# A nanobody against the UPF0235 protein Lepil_0373

On the bacterial UPF0235 protein Lepil_0373, the nanobody covered the N-terminal β-strand, parts of neighboring strands, a short loop and the end of a helix. This surface mixed arginines and small polar groups with nonpolar side chains. Every structure and outcome here was computed, and no binding was measured.

Target sequence: MRRYSVHVKPKSSKQGVHVLEDGTLEVRVHSPPEDGKANAELIETLARHLGVKRRHVSIVSGETARHKIIEVSDV

Starting nanobody: EVKLVESGGGLVQPGGSLRLSCAASGSISRYSAMGWYRQTPGKQRDLVADIFGNGIIDYGDSVKGRFTISRDNTKNTVYLQMNSLKPEDTAVYYCYGRIGLINDYWGQGTQVTVSS

Computed backbone of the complex, before any changes:
């Protein structure tokens, strides 16, 4: 299992994952931050980018903040 | 060539302290994350502590407040200060490093045993 430092950019025109020089994952999502919509899209975007099932990706810290710690379990 | 070498494991009484060191080949600034995991026989490796490239630190719940991770970029070394040790901390402790998104590297492990 791995943990990632993630910075979420909601309301973006492009969805994607970009690895910054310091190792932070910048994740752009279309969804607004409200009602867990950005969190749900974040999980889906990371799962797709990493080639893993959605159930293997979870937010372990910062659920209501743009900076999050994300855990990816092994497949 | 990535190489991670742990040291500092051993036998200690409950309530005692140990300091683990992990020497990395090359600059540790190249790692997106470095840290420590631990494993007991028949169980998965559990997070002990991570330091991310941006300096953010993440601890496993069972060690928070007792363990402290740090790094020394000059010595290319990551440390784990373990205080108030308990029998349940007994495990093999692995140094961990990640380069980029998915390139994981592991040390050989060092045994920590907490027993009276």
């Amino acid at each position: 299992m791995r943990r990632y430092s993630v910075h979420v950019k909601p309301k973006s025109s492009k969805q994607g994952v970009h690895v910054l020089e310091d190792g932070t994952l910048e994740v752009r999502v279309h969804s607004p931050p409200e009602d867990g919509k950005a969190n749900a899209e974040l999980i889906e975007t990371l799962a797709r980018h990493l080639g893993v099932k959605r159930r293997h990706v979870s937010i372990v810290s910062g659920e209501t903040a743009r900076h999050k710690i994300i855990e990816v379990s092994d497949v | 060539e990535v190489k991670l070498v742990e040291s500092g494991g051993g036998l200690v009484q409950p309530g005692g302290s140990l300091r683990l060191s992990c020497a990395a080949s090359g600059s540790i600034s190249r790692y997106s994350a470095m840290g420590w995991y631990r494993q007991t026989p028949g169980k998965q490796r559990d997070l002990v502590a991570d330091i991310f490239g941006n300096g953010i630190i993440d601890y496993g719940d069972s060690v928070k407040g007792r363990f402290t991770i740090s790094r020394d970029n000059t010595k290319n070394t990551v440390y784990l200060q373990m205080n108030s040790l308990k029998p349940e901390d007994t495990a093999v402790y692995y140094c961990y490093g990640r380069i980029g998104l998915i390139n994981d590297y592991w040390g050989q492990g060092t045994q920590v045993t907490v027993s009276s």

Residues are numbered sequentially along each chain, not by an antibody scheme.

Initially, the nanobody's CDR2 loop laid F52 across target R3, Y4, S5 and I69, while N54 hydrogen-bonded to target S5 and T24. In CDR3, the backbones of L101 and I102 bonded to target Y4 and R2, respectively. Each candidate was made from the best design so far, the baseline, and compared with it.

## D58Y+D104Y

Predicted affinity decreased sharply with D58Y+D104Y. D58 in CDR2 had formed a salt bridge with target R3, and D104 in CDR3 another with target R2. The tyrosines removed both charges and added bulk, and the model found no reliable binding position.

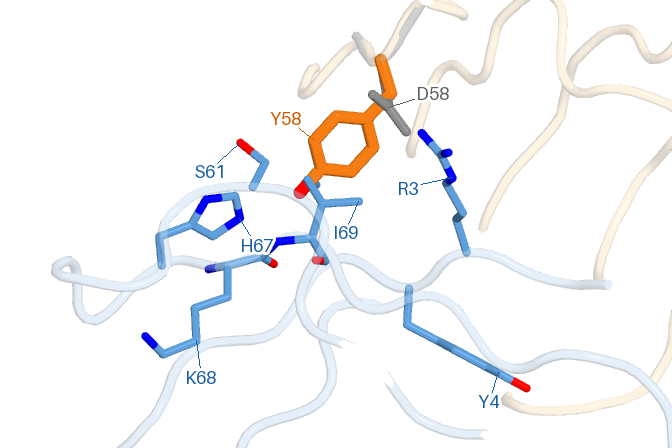
D58Y is overlaid on the baseline pose near target R3 and I69, with the old side chain gray, the new one orange and target residues blue. Dashes in these pictures mark polar contacts in a single prediction; a bond that most other predictions lack is treated as absent in the text.

## G53Y

G53Y alone ranked far lower. This CDR2 glycine had only grazed target D22, and with tyrosine the complex became uncertain. The position may lack room for a side chain, or need a backbone shape that glycine adopts most easily.

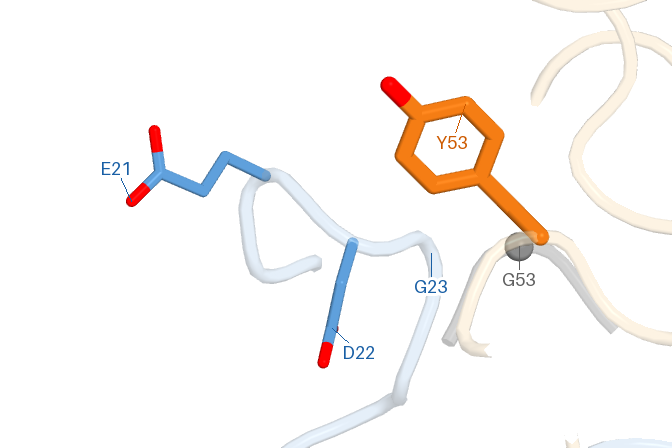
G53Y is shown beside target E21, D22 and G23.

## F52Y+G53D+D104N

By the model, F52Y+G53D+D104N was much less likely to bind. The edits added a hydroxyl to the central ring, put an acid near target D22 and neutralized the partner of target R2. No dependable structure emerged, and any of them could have contributed.

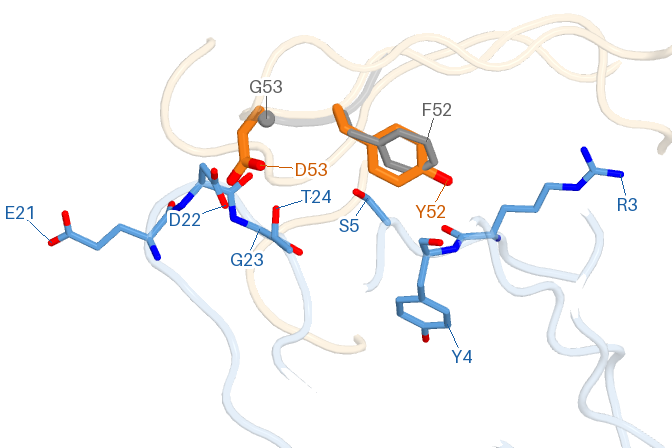
F52Y and G53D are overlaid on the baseline pose near target Y4, S5 and D22.

## G53Q+I102M+D104N

The G53Q+I102M+D104N candidate was predicted to bind far more weakly. Flexible methionine replaced the isoleucine resting against target R2, and the salt-bridging charge of D104 was removed. The binding geometry was unresolved, though losing the glycine might have sufficed.

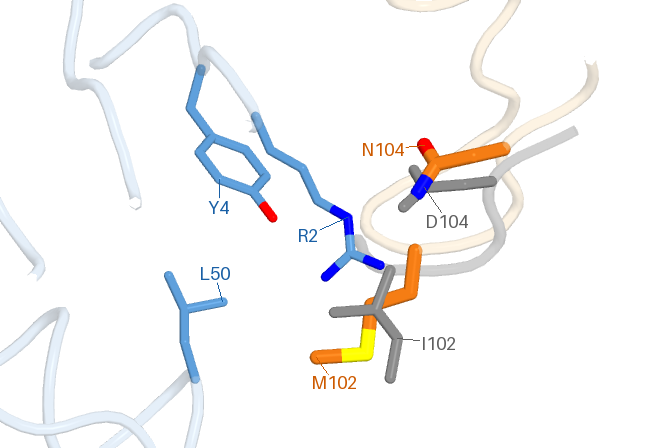
I102M and D104N appear with target R2, Y4 and L50.

## S32L+I57T+D58L

Predicted affinity increased with S32L+I57T+D58L, which became the baseline. In CDR1, leucine lay against target G23 as serine had. T57 brushed target I69, whereas isoleucine had made no lasting contact.

L58 gave up the salt bridge to target R3 and settled against target I69, a suitable nonpolar partner. The arginine instead formed a salt bridge with binder D50 and a hydrogen bond with framework Y37, while binder L101 lost contact with target V19. Gaining a hydrophobic contact while keeping the arginine paired plausibly helped, although the edits were not separated here.

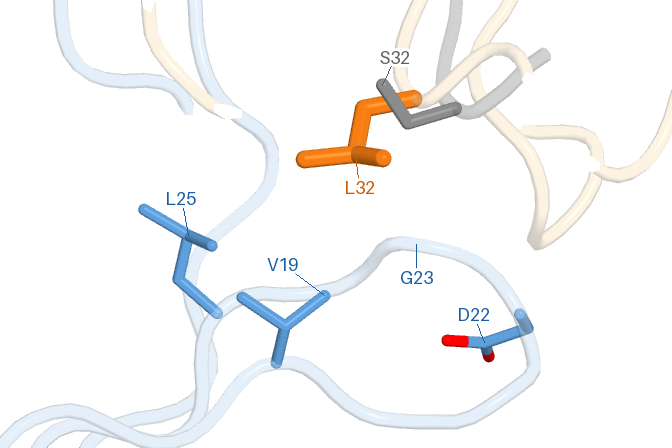
S32L is shown near target D22, G23 and L25.

## F52S+G53P+I102T

F52S+G53P+I102T ranked far below the new baseline and could not be placed reliably. Serine removed the ring spanning the target's first strand, proline constrained the backbone near target D22, and threonine offered target R2 less nonpolar surface.

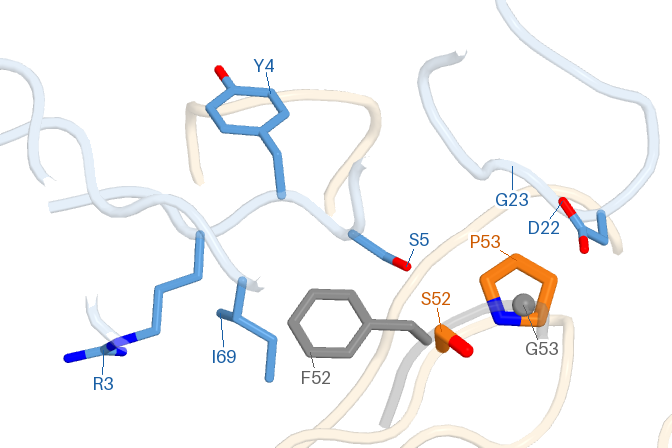
F52S and G53P are superimposed on the baseline pose by target Y4, D22 and I69.

## F52I+Y96T+I102V

Much weaker binding was predicted for F52I+Y96T+I102V. All three side chains shrank: F52 over the target strand, I102 against target R2, and Y96, a CDR3 residue that had skimmed the same arginine. Lost packing is a possible cause, but there was no trustworthy complex to confirm it.

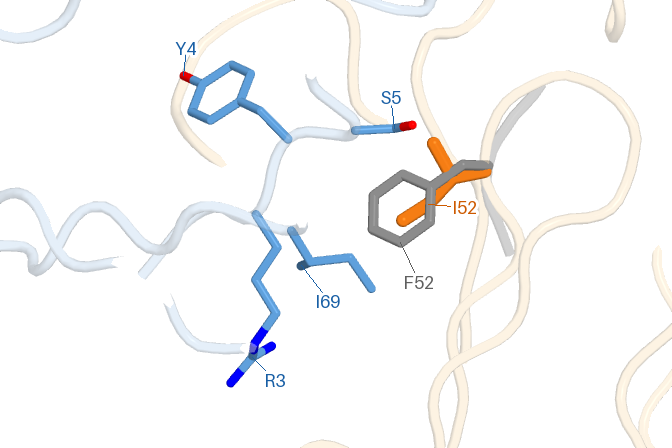
F52I is overlaid on the baseline pose among target R3, Y4, S5 and I69.

## G53L+Y96V+L101T

With G53L+Y96V+L101T, modelled binding became far less likely. L101 had nestled against target L25 and L50, a greasy patch probably ill suited to small, polar threonine. The light contacts of G53 and Y96 were also at stake, and the uncertain structure left the cause open.

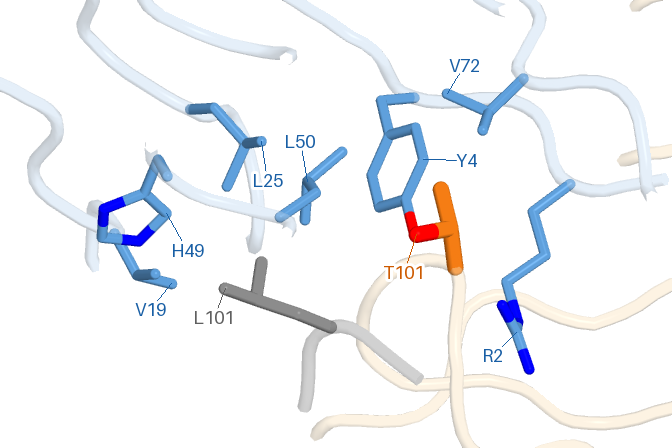
L101T is superimposed on the baseline pose near target Y4, L25 and L50.

## G53R+L58H

G53R+L58H greatly decreased predicted affinity. Arginine might in principle pair with nearby target D22, but no credible arrangement appeared. The glycine was again gone, and a more polar histidine replaced the leucine against target I69.

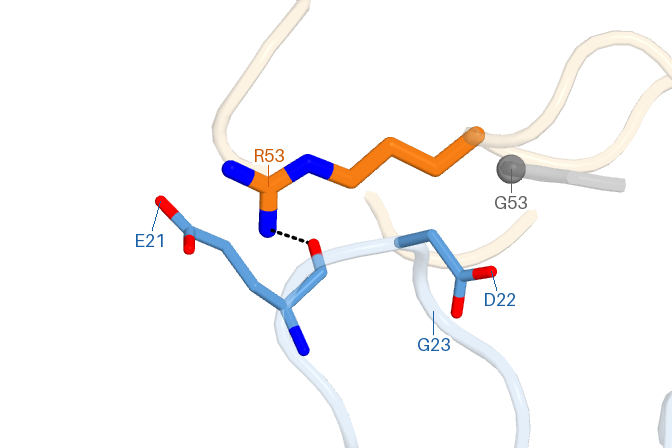
G53R appears beside target E21, D22 and G23.

## L101F

L101F was predicted to bind more weakly. Phenylalanine preserved the backbone bond to target Y4 and the contact with target L25, but left target L50 and reached target V17, V19 and H49. Leucine's shape apparently suited this patch better, despite the ring's wider reach.

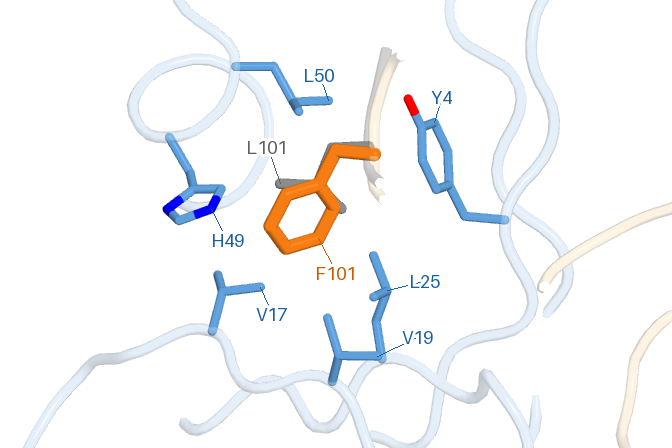
L101F is shown among target V17, V19, L25, H49 and L50.

## N103R

N103R left predicted affinity essentially unchanged and was not kept. Neither side chain at this CDR3 position held a persistent contact with the target, which probably explains why the added charge mattered little.

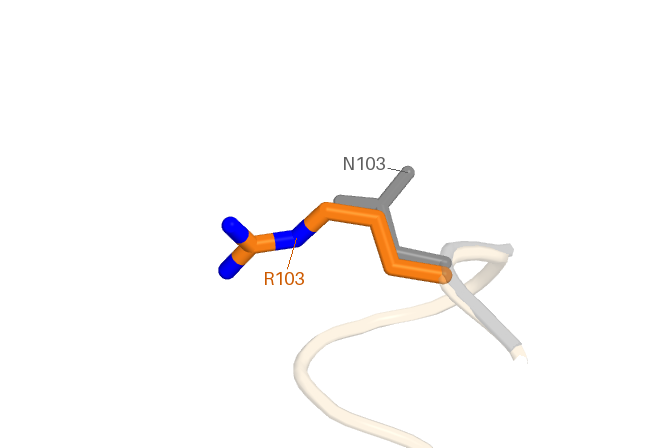
N103R is shown with no target residue near enough to draw.

## R98L+L101I

The R98L+L101I candidate ranked much lower. In CDR3, R98 had lain against target R2 and Y4 and hydrogen-bonded to the backbone of target R3, which a leucine side chain cannot do. Isoleucine moved the side-chain branch beside target L25 and L50. Either edit might explain why the model settled on no clear complex.

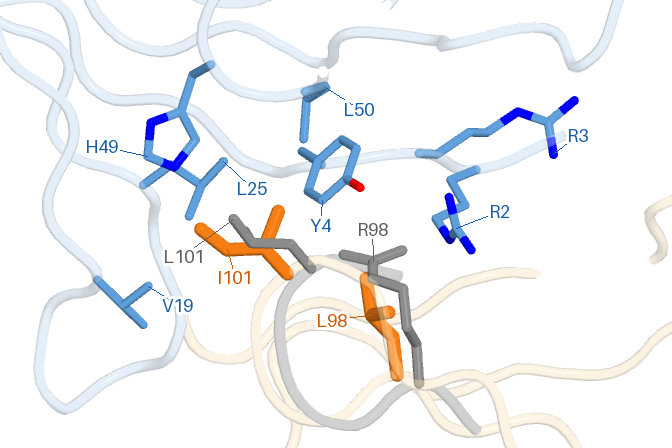
R98L and L101I appear with target R3, Y4, L25 and L50.

## A33V+I102Y

A33V+I102Y was predicted to bind more tightly and was carried forward. Position 33 in CDR1 grazed target R3 both before and after. Y102 retained the backbone bond and packing with target R2, and also touched target L50 and hydrogen-bonded to its backbone. Tyrosine's long, hydroxyl-tipped ring suits such a bridge from strand to helix, though valine may have shared in the gain.

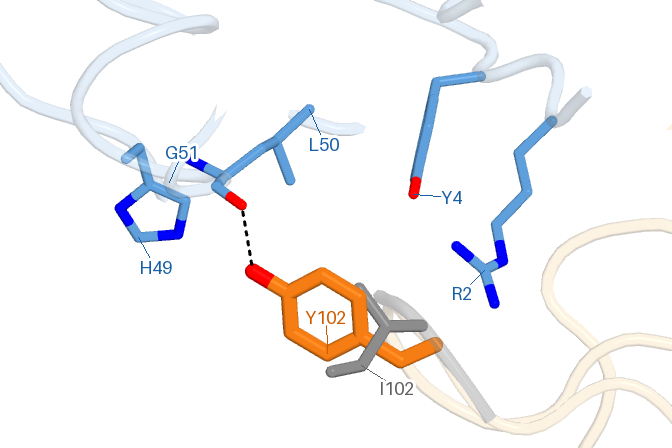
I102Y is shown with target R2, Y4 and L50.

## T57A+L101W

Predicted affinity decreased steeply with T57A+L101W. Alanine lost the faint contact with target I69. Tryptophan kept the backbone bond to target Y4 but no longer lay against that residue, and added target V17 and H49 to the contacts with target L25 and L50. In CDR2, N54 lost its bond to target T24 and I56 parted from target I69, suggesting that the large ring, the alanine or both had shifted the fit.

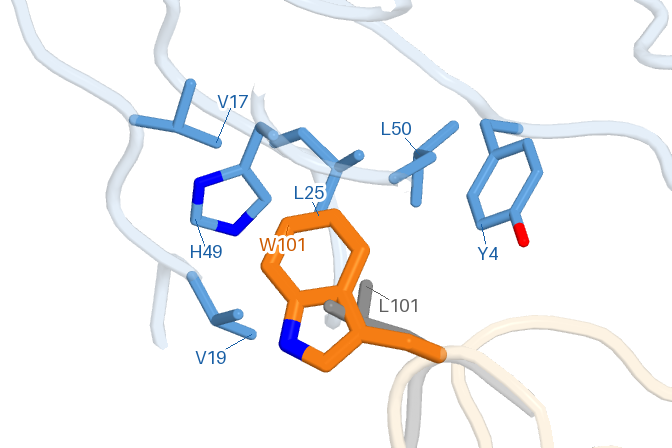
L101W appears among target Y4, V17, L25, H49 and L50.

## L32S

L32S, which restored the starting serine, ranked higher and became the baseline. Leucine had pressed against target G23, whereas serine only skimmed target D22 and G23. Packing was also lost between binder R98 and target R2, and between binder Y102 and target L50. These contacts do not explain the gain, but the result suggests that S32L had not driven the earlier improvement.

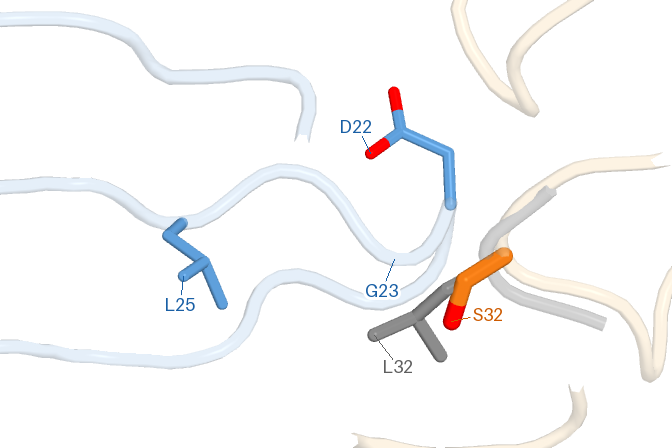
L32S is shown beside target D22, G23 and L25.

## D50H+I56M+L58W

The model made D50H+I56M+L58W far less likely to bind. Histidine removed the CDR2 acid paired with target R3, while methionine and bulky tryptophan reshaped the contact with target I69. Lost charge pairing and crowding are both plausible, but no convincing structure was obtained.

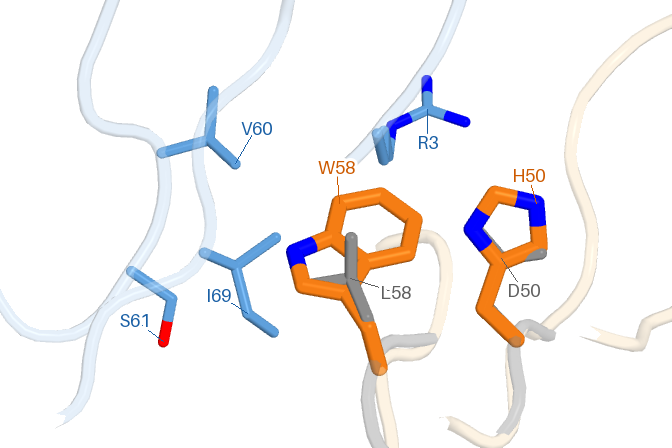
D50H and L58W are overlaid on the baseline pose near target R3, V60, S61 and I69.

## The resulting nanobody

The best design was the baseline left by L32S, differing from the start by A33V+I57T+D58L+I102Y. It ranked far higher than the starting nanobody, and its interface was predicted with confidence.

Final sequence: EVKLVESGGGLVQPGGSLRLSCAASGSISRYSVMGWYRQTPGKQRDLVADIFGNGITLYGDSVKGRFTISRDNTKNTVYLQMNSLKPEDTAVYYCYGRIGLYNDYWGQGTQVTVSS

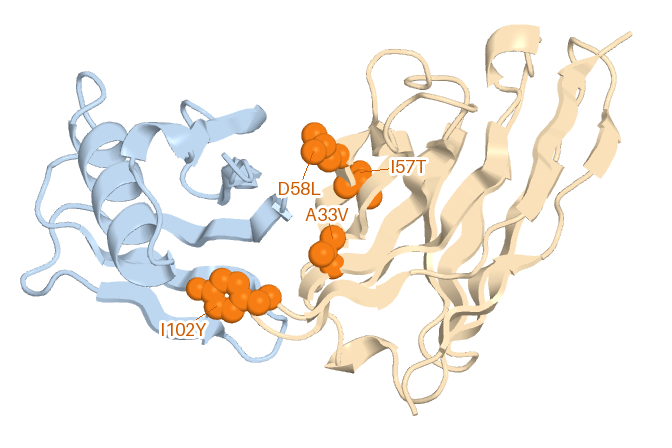
The whole final complex shows the target in pale blue and the binder in pale orange, with side chains changed from the start as orange spheres.

## What the target wants from a binder

The predictions favored polar partners along the target's first strand. Binder D104 paired with target R2, binder D50 and Y37 with target R3, and binder R98 with that residue's backbone. Binder N54 bonded to target S5 and T24, and the CDR3 backbone to target R2 and Y4.

Around these bonds, they favored well-fitted side chains: phenylalanine at binder position 52, aliphatic residues at 56 and 58 against target I69, and leucine at 101 against target Y4, L25 and L50. Tyrosine at 102, introduced together with valine at 33, reached the target helix, and serine was preferred to leucine at 32.

They disfavored every candidate that replaced binder G53 or L101, even when a larger ring touched more of the target. Candidates replacing binder D50, F52, R98 or D104 also ranked far lower, though those edits were only tried in combination.